User: The target is the clostridial cell division protein ZapA: MEKNKVKVTIAGVDYALTTEETPEYTTMLAAEIDEKMKELRAVNPFISTNQAAVLIALDYANSAKKAEQSADNLRAQIKDYLEDASQSKSERDFYKREIDRLKTEQKAGAAQINLFSSEKEPDSAK

The starting minibinder is: SRGRVRVRIGPGGVVVAVEAETDDPRARRLLRYLQLYIALYLARVDDDDDDDEERERYELSVRSTLREIRRLLRASA

Computed backbone of the complex, before any changes:
Amino acid sequence: MEKNKVKVTIAGVDYALTTEETPEYTTMLAAEIDEKMKELRAVNPFISTNQAAVLIALDYANSAKKAEQSADNLRAQIKDYLEDASQSKSERDFYKREIDRLKTEQKAGAAQINLFSSEKEPDSAK
Amino acid sequence: SRGRVRVRIGPGGVVVAVEAETDDPRARRLLRYLQLYIALYLARVDDDDDDDEERERYELSVRSTLREIRRLLRASA
């Protein structure tokens, strides 16, 4: 596996990182964190850089946990939909067979009645 | 309904909690930051807390963050 060395700047501090991710992706993450650091310190200029970093890290951790929960919920919904679709298909197949059976019984009964009731035999050559 | 901020004051006039109901993503994020900051401060202050400079910095931090939260709540009303 290839590892990349990427230099990034966060809150005025330079870091030399080694990562399996692309330099572009790593730089994008660092820029996002740097922007959040700037936002927080602009709103609250009295906290330290370390405090801002801890708050941002906790917020990222919370977002990750919520995203995992949402993915689990969607997976459960997809499973339920697939089960419901399978059940609906089985029910339609059953009723289709039942309708075909009833139509066959109705046709047989109607043919018997027509034999007794009909004066004129249908053109059976056709 | 209303984007109101509730502030709870503890012994010695120290802010110990902040609550607000809002759907604005930025206001919710700043509220989370502020609630965490308050919790971290209170966890430290029960250890001989005679540092007036740290107390003043805490009060300024809470006030500054609350100002922005209130601004966002008014903008989304």
């Amino acid at each position: 596996m290839e590892k990349n060395k990427v230099k990034v700047t966060i809150a005025g501090v330079d870091y030399a990182l080694t990562t399996e991710e692309t330099p572009e992706y790593t730089t994008m993450l660092a820029a996002e964190i740097d922007e959040k650091m700037k936002e927080l310190r602009a709103v609250n200029p009295f906290i330290s850089t370390n405090q801002a970093a801890v708050l941002i890290a906790l917020d990222y951790a919370n977002s990750a946990k919520k995203a995992e929960q949402s993915a689990d919920n969607l997976r459960a919904q997809i499973k339920d939909y697939l089960e419901d679709a399978s059940q609906s298909k089985s029910e339609r197949d059953f009723y289709k067979r039942e309708i075909d059976r009833l139509k066959t019984e109705q046709k047989a009964g109607a043919a018997q009645i027509n034999l007794f009731s009909s004066e004129k035999e249908p053109d059976s050559a056709k | 309904s209303r984007g109101r901020v509730r502030v709870r004051i503890g012994p010695g006039g120290v802010v110990v909690a902040v609550e607000a109901e809002t759907d604005d993503p930025r206001a919710r994020r700043l509220l989370r930051y502020l609630q965490l900051y308050i919790a971290l401060y209170l966890a430290r202050v029960d250890d001989d807390d005679d540092d007036d400079e740290e107390r003043e910095r805490y009060e300024l931090s809470v006030r500054s963050t609350l100002r922005e939260i209130r601004r966002l709540l008014r903008a989304s009303a």

Where do they meet?

Advisor: Binder helix 1 pairs arginines with target E39 and D59 and lays tyrosines on the hydrophobic surface around L40 and L55. Helix 2 covers target V43 and the loop residues N44 and F46. All structures and binding changes here are computed, with none confirmed by measurement. Each design builds on the best so far, called the reference.

User: What happens to binding when the binder carries R29H/S64L?

Advisor: It is predicted to deteriorate sharply. In the reference, R29 forms a salt bridge with target E39, and S64 hydrogen-bonds to the target's V43 backbone. Histidine is mostly neutral and leucine is bulkier than serine, so either could explain why no reliable pose emerges.

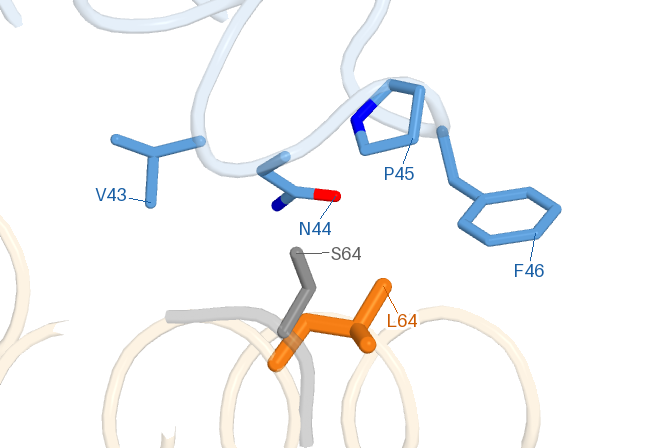
S64L near target V43 and F46, with the old side chain gray, the new one orange and target residues blue. Here and below, any dashes link polar atoms that lie close in one sampled model; only those that persist from model to model count as bonds in the text.

User: Where does R29K/Y33F land relative to the reference?

Advisor: Far below it in the predictions, with no dependable pose. Lysine shortens the reach toward target E39, while phenylalanine removes the hydroxyl from a ring lying against target L40, I56 and D59. Either may matter.

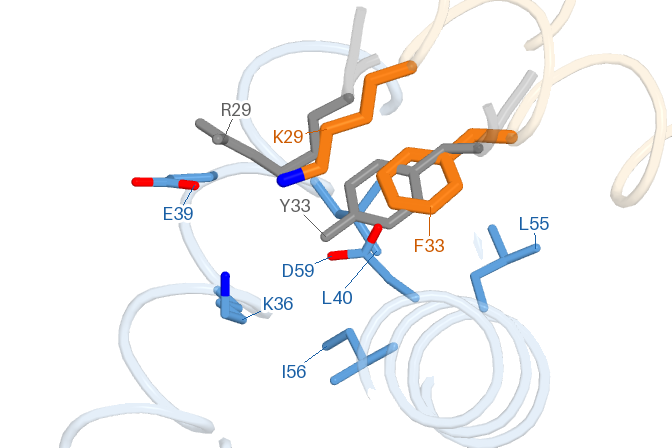
R29K/Y33F near target E39, L40, I56 and D59.

User: Briefly, how does L36Y/S61L fare?

Advisor: About equally in predicted binding, so the reference stays. Y36 touches target D59 as well as L58, and L61 trades a hydrogen bond to target N44 for packing on N44 and I47. Binder T65 now bonds to N44, but Y37 leaves target I47 and R57 leaves target F46, perhaps cancelling the gains.

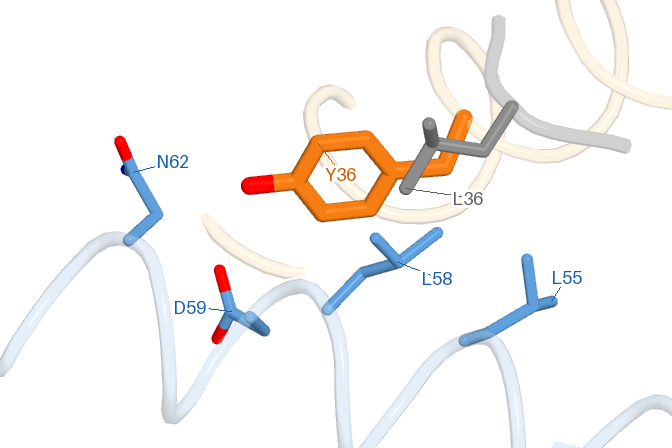
L36Y beside target L58 and D59.

User: I only have budget for improvements. Does T65I/E68I qualify?

Advisor: It doesn't; predicted binding goes down. Both isoleucines keep contact with target V43, and I65 adds target N44, so the contacts don't explain the decline.

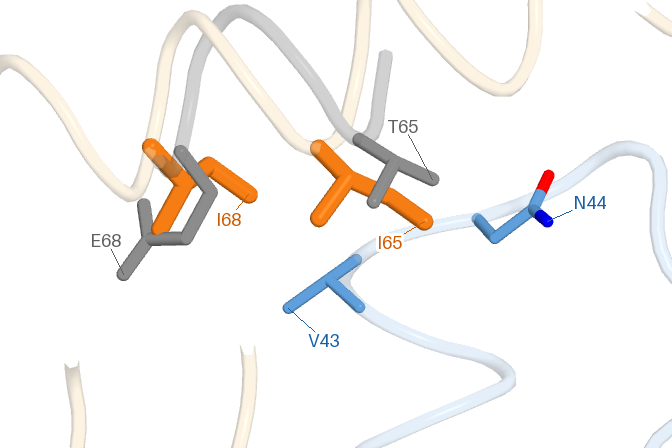
T65I/E68I beside target V43 and N44.

User: Is L30S/S64N an upgrade?

Advisor: No, it's a large predicted downgrade, with no trustworthy placement. Serine removes the hydrophobic side chain resting on target V43, and asparagine may crowd the spot where S64 meets the target backbone.

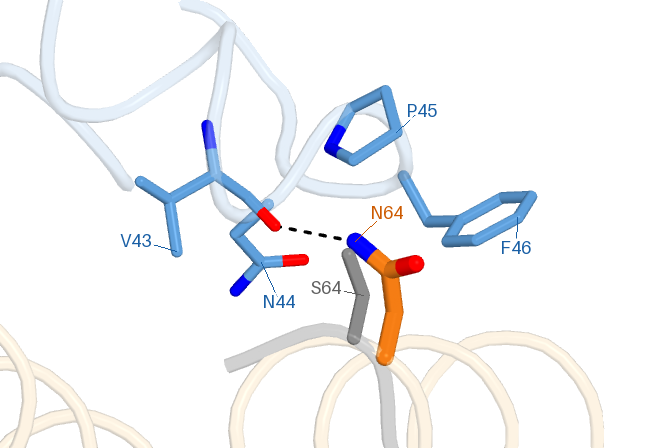
S64N near target V43 and F46.

User: Should R29H/T65W go into affinity maturation?

Advisor: No; it is predicted to undermine binding. W65 reaches beyond target V43 to L40, N44 and L55, but H29 only hydrogen-bonds to target E39. Binder R26 also loses its E39 salt bridge, and L36 leaves target L58. The lost charge pairing may outweigh the added packing.

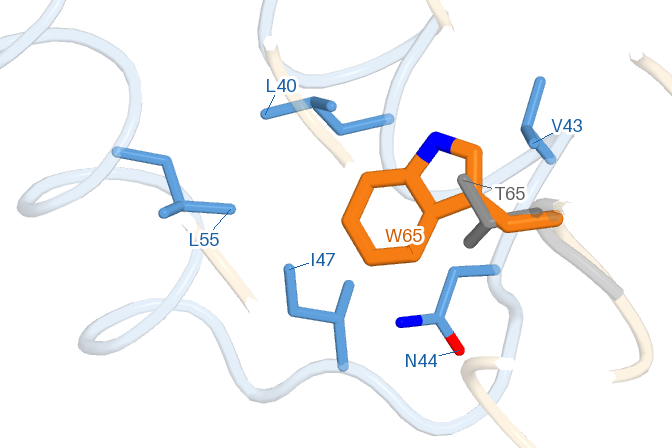
T65W among target L40, V43, N44 and L55.

User: What happens with R32K/R57I?

Advisor: Binding is expected to deteriorate. K32 keeps the salt bridge to target D59 and I57 still touches target F46, leaving no evident cause in the contacts.

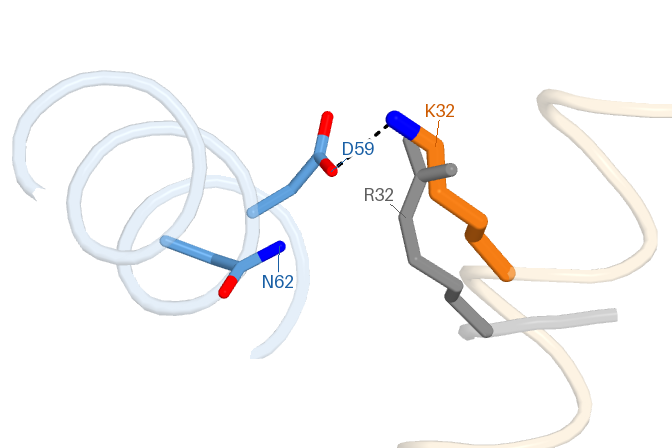
R32K near target D59 and N62.

User: Where does L36I/S64A land?

Advisor: Above the reference in predicted binding, so both mutations carry forward. I36 extends from target L58 to L55 and D59. A64 gives up the backbone hydrogen bond but stays against target F46, suggesting that small size matters more there. Binder R29 now packs against target K36 without the earlier close approach of like charges. Neither mutation can take sole credit.

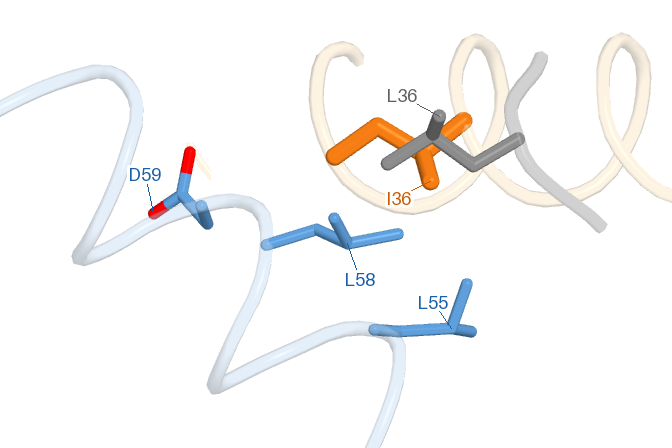
L36I beside target L55, L58 and D59.

User: How does L60V/E68H fare against that reference?

Advisor: Far worse, by prediction, and its pose is uncertain. The shorter valine may fall short of target F46, while histidine changes both shape and charge beside target V43.

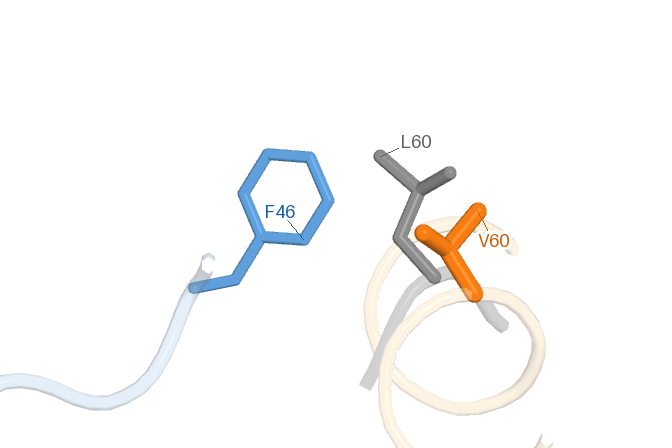
L60V beside target F46.

User: Does L60A/S61L qualify for my budget?

Advisor: It doesn't; predicted binding drops steeply, with no settled pose. Alanine removes most of the side chain covering target F46, and leucine cannot hydrogen-bond to target N44. S61L is tolerated alongside L36Y, so suspicion falls mainly on L60A.

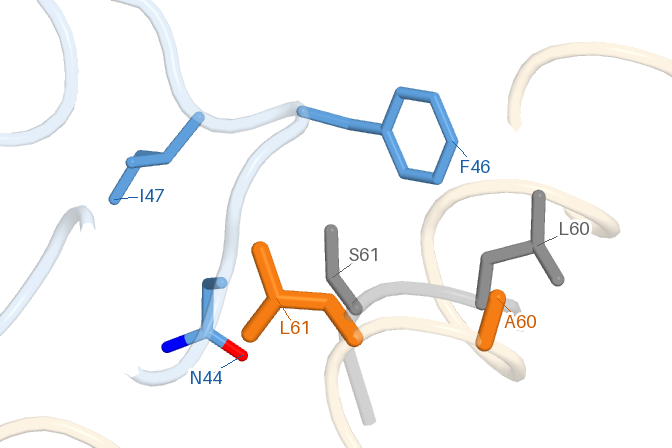
L60A/S61L near target N44, F46 and I47.

User: Is R26N/R32K an upgrade?

Advisor: No, it's a large computed downgrade, and the binder cannot be placed reliably. Asparagine removes the charge paired with target E39, and lysine alters the partner of target D59. Disturbing both acidic anchors together may be too much.

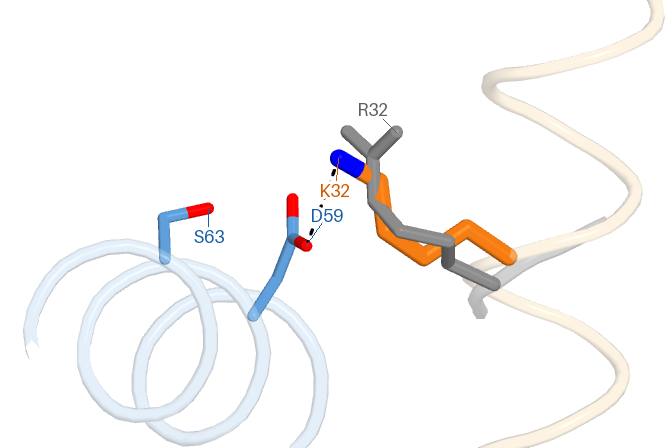
R32K near target D59 and S63.

User: Should V16T/D50V go into affinity maturation?

Advisor: Yes; it is predicted to boost binding and becomes the reference. Binder position 16 lies in strand 2 and position 50 in a loop. Neither touches the target steadily, before or after, so contacts don't account for the gain.

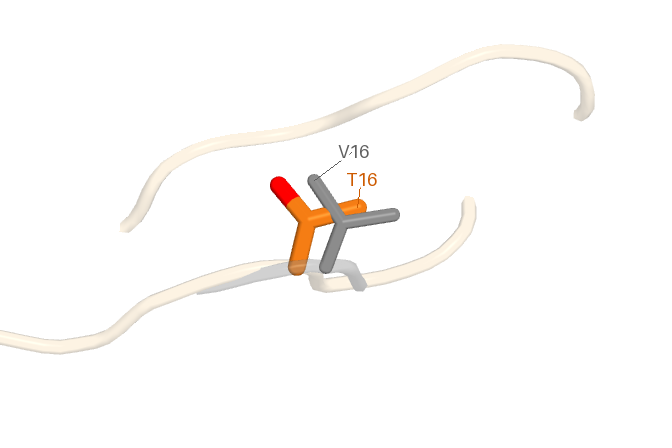
V16T in the binder, with no target residue close enough to draw.

User: What happens with R29I/I36M?

Advisor: Modelled binding deteriorates greatly, leaving no credible pose. Isoleucine cannot replace the salt bridge to target E39, and flexible methionine may fit differently against target L55, L58 and D59.

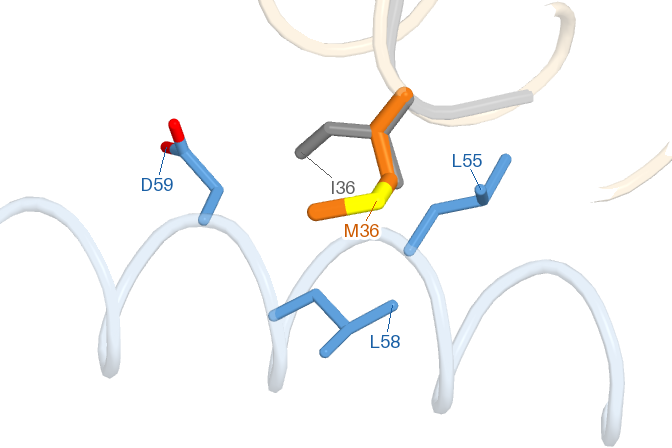
I36M overlaid on the reference pose, near target L55, L58 and D59.

User: Where does I36N/T65M land?

Advisor: Above the reference in the predictions, and it takes over. M65 touches target L40, V43 and N44, where threonine reaches only V43. N36 keeps just target L58, while binder Y33 gains target L55 and L30 slips away from target V43. Methionine's hydrophobic reach plausibly offsets the lost packing, though neither mutation is tested alone.

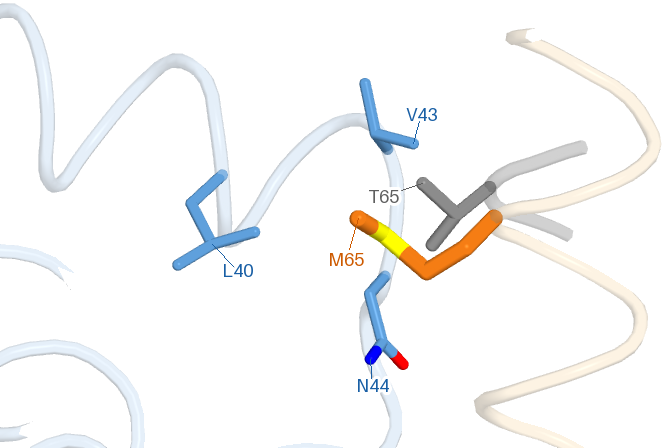
T65M beside target L40, V43 and N44.

User: How does L30E/Y33F fare?

Advisor: Much worse in predicted binding, with no clear pose. L30 only grazes target V43, but glutamate brings charge near that hydrophobic residue. Y33 lies across target L40, L55, I56 and D59. Both designs with Y33F fall sharply, hinting that its hydroxyl matters.

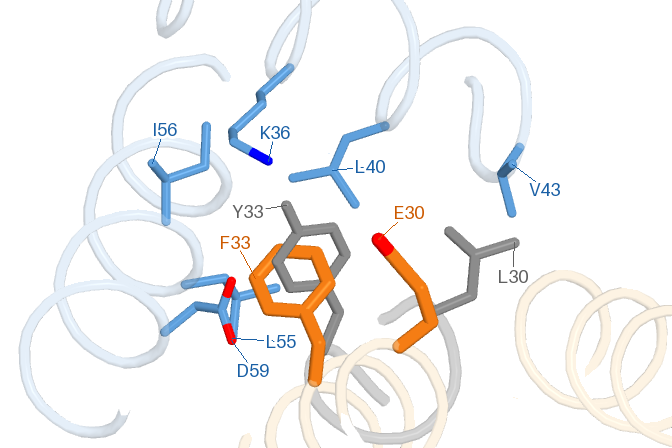
L30E/Y33F near target L40, V43, L55 and D59.

User: Does R32D/Y37Q merit my budget?

Advisor: It doesn't; computed binding falls a long way and the pose is unresolved. Aspartate turns attraction to target D59 into likely repulsion, and glutamine removes the ring resting on target I47 and L55.

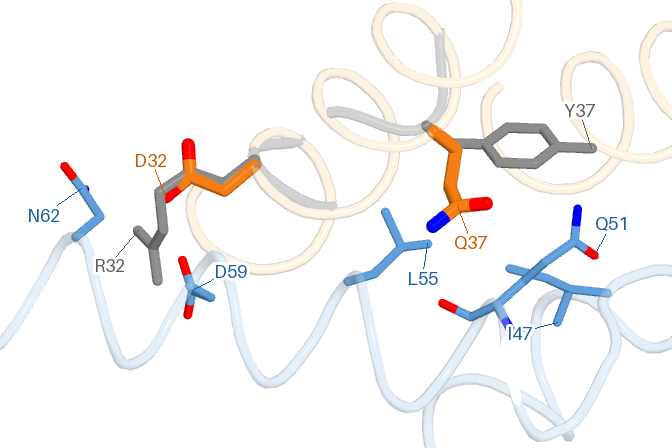
R32D/Y37Q overlaid on the reference pose, near target I47, L55 and D59.

User: Is R32Y/E68L an upgrade?

Advisor: No, it's a severe predicted downgrade, without a convincing placement. Tyrosine cannot form the salt bridge to target D59. Leucine might seem suited to target V43, yet every design replacing binder E68 falls behind, always with another mutation present.

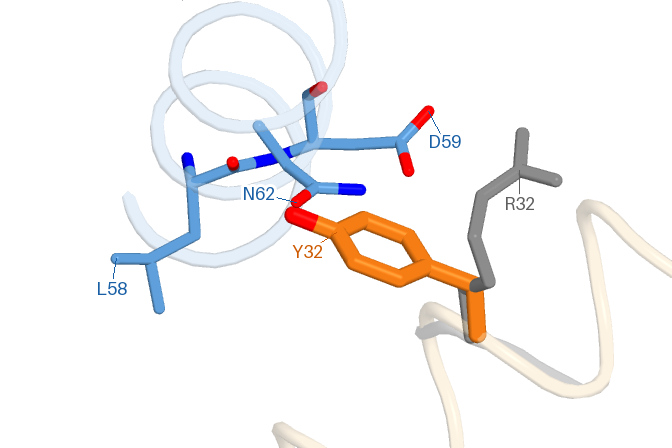
R32Y overlaid on the reference pose, near target L58, D59 and N62.

User: Should R26Q/S61E go into affinity maturation?

Advisor: No; it is expected to undermine binding badly, and no firm pose emerges. Glutamine lacks the charge that pairs with target E39, and glutamate may be a poor substitute for the small serine bonded to target N44.

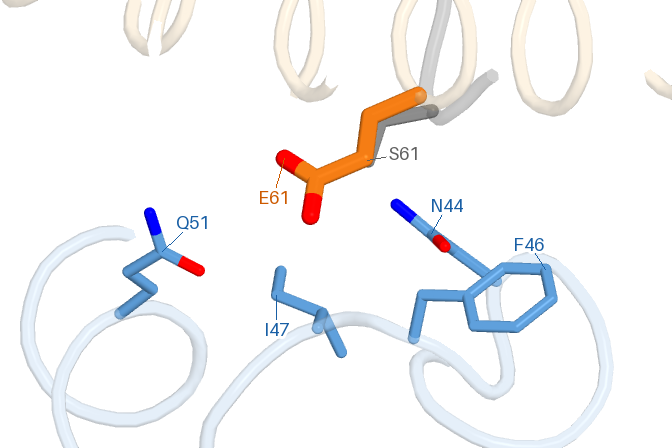
S61E near target N44, F46 and I47.

User: What happens with Y37F/M65I?

Advisor: Predicted binding deteriorates sharply. F37 keeps target L55 but loses I47, I65 loses target L40, and binder A64 leaves target F46. The tyrosine hydroxyl and methionine's length may both help seat the helices.

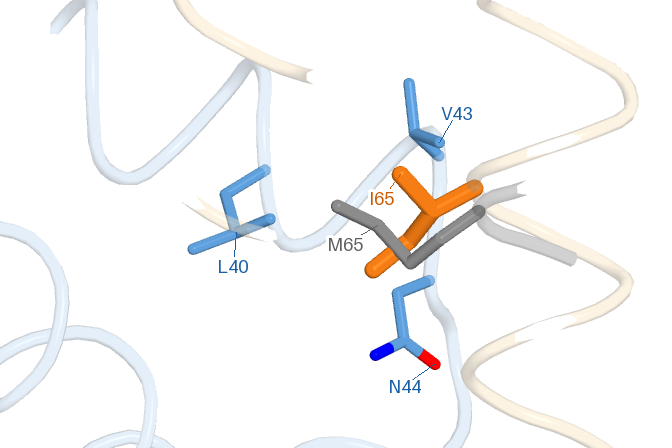
M65I beside target L40, V43 and N44.

User: Which design is best overall?

Advisor: The one carrying V16T/L36N/D50V/S64A/T65M, which has a confidently modelled interface and is predicted to bind far better than the start: SRGRVRVRIGPGGVVTAVEAETDDPRARRLLRYLQNYIALYLARVDDDDVDDEERERYELSVRAMLREIRRLLRASA

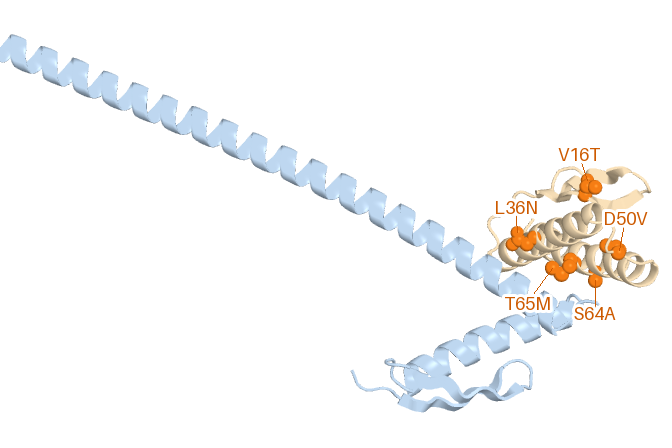
The final complex, with the target pale blue, the binder pale orange and the mutated side chains as orange spheres.

User: What does this target want from a binder?

Advisor: On binder helix 1, the predictions favor arginines at 26 and 29 for target E39, arginine at 32 for target D59, and tyrosines at 33 and 37 over target L40, I47, L55 and I56. Position 36 accepts more variety, including polar asparagine.

On helix 2, they favor leucine at 60 and a small residue at 64 against target F46, serine at 61 for target N44, E68 beside target V43, and a long, flexible methionine at 65 reaching target L40.

They disfavor replacing those arginines or tyrosines, even conservatively, making 30 polar, shortening 60 or enlarging 64. Because the mutations come in pairs, each of these preferences remains an inference.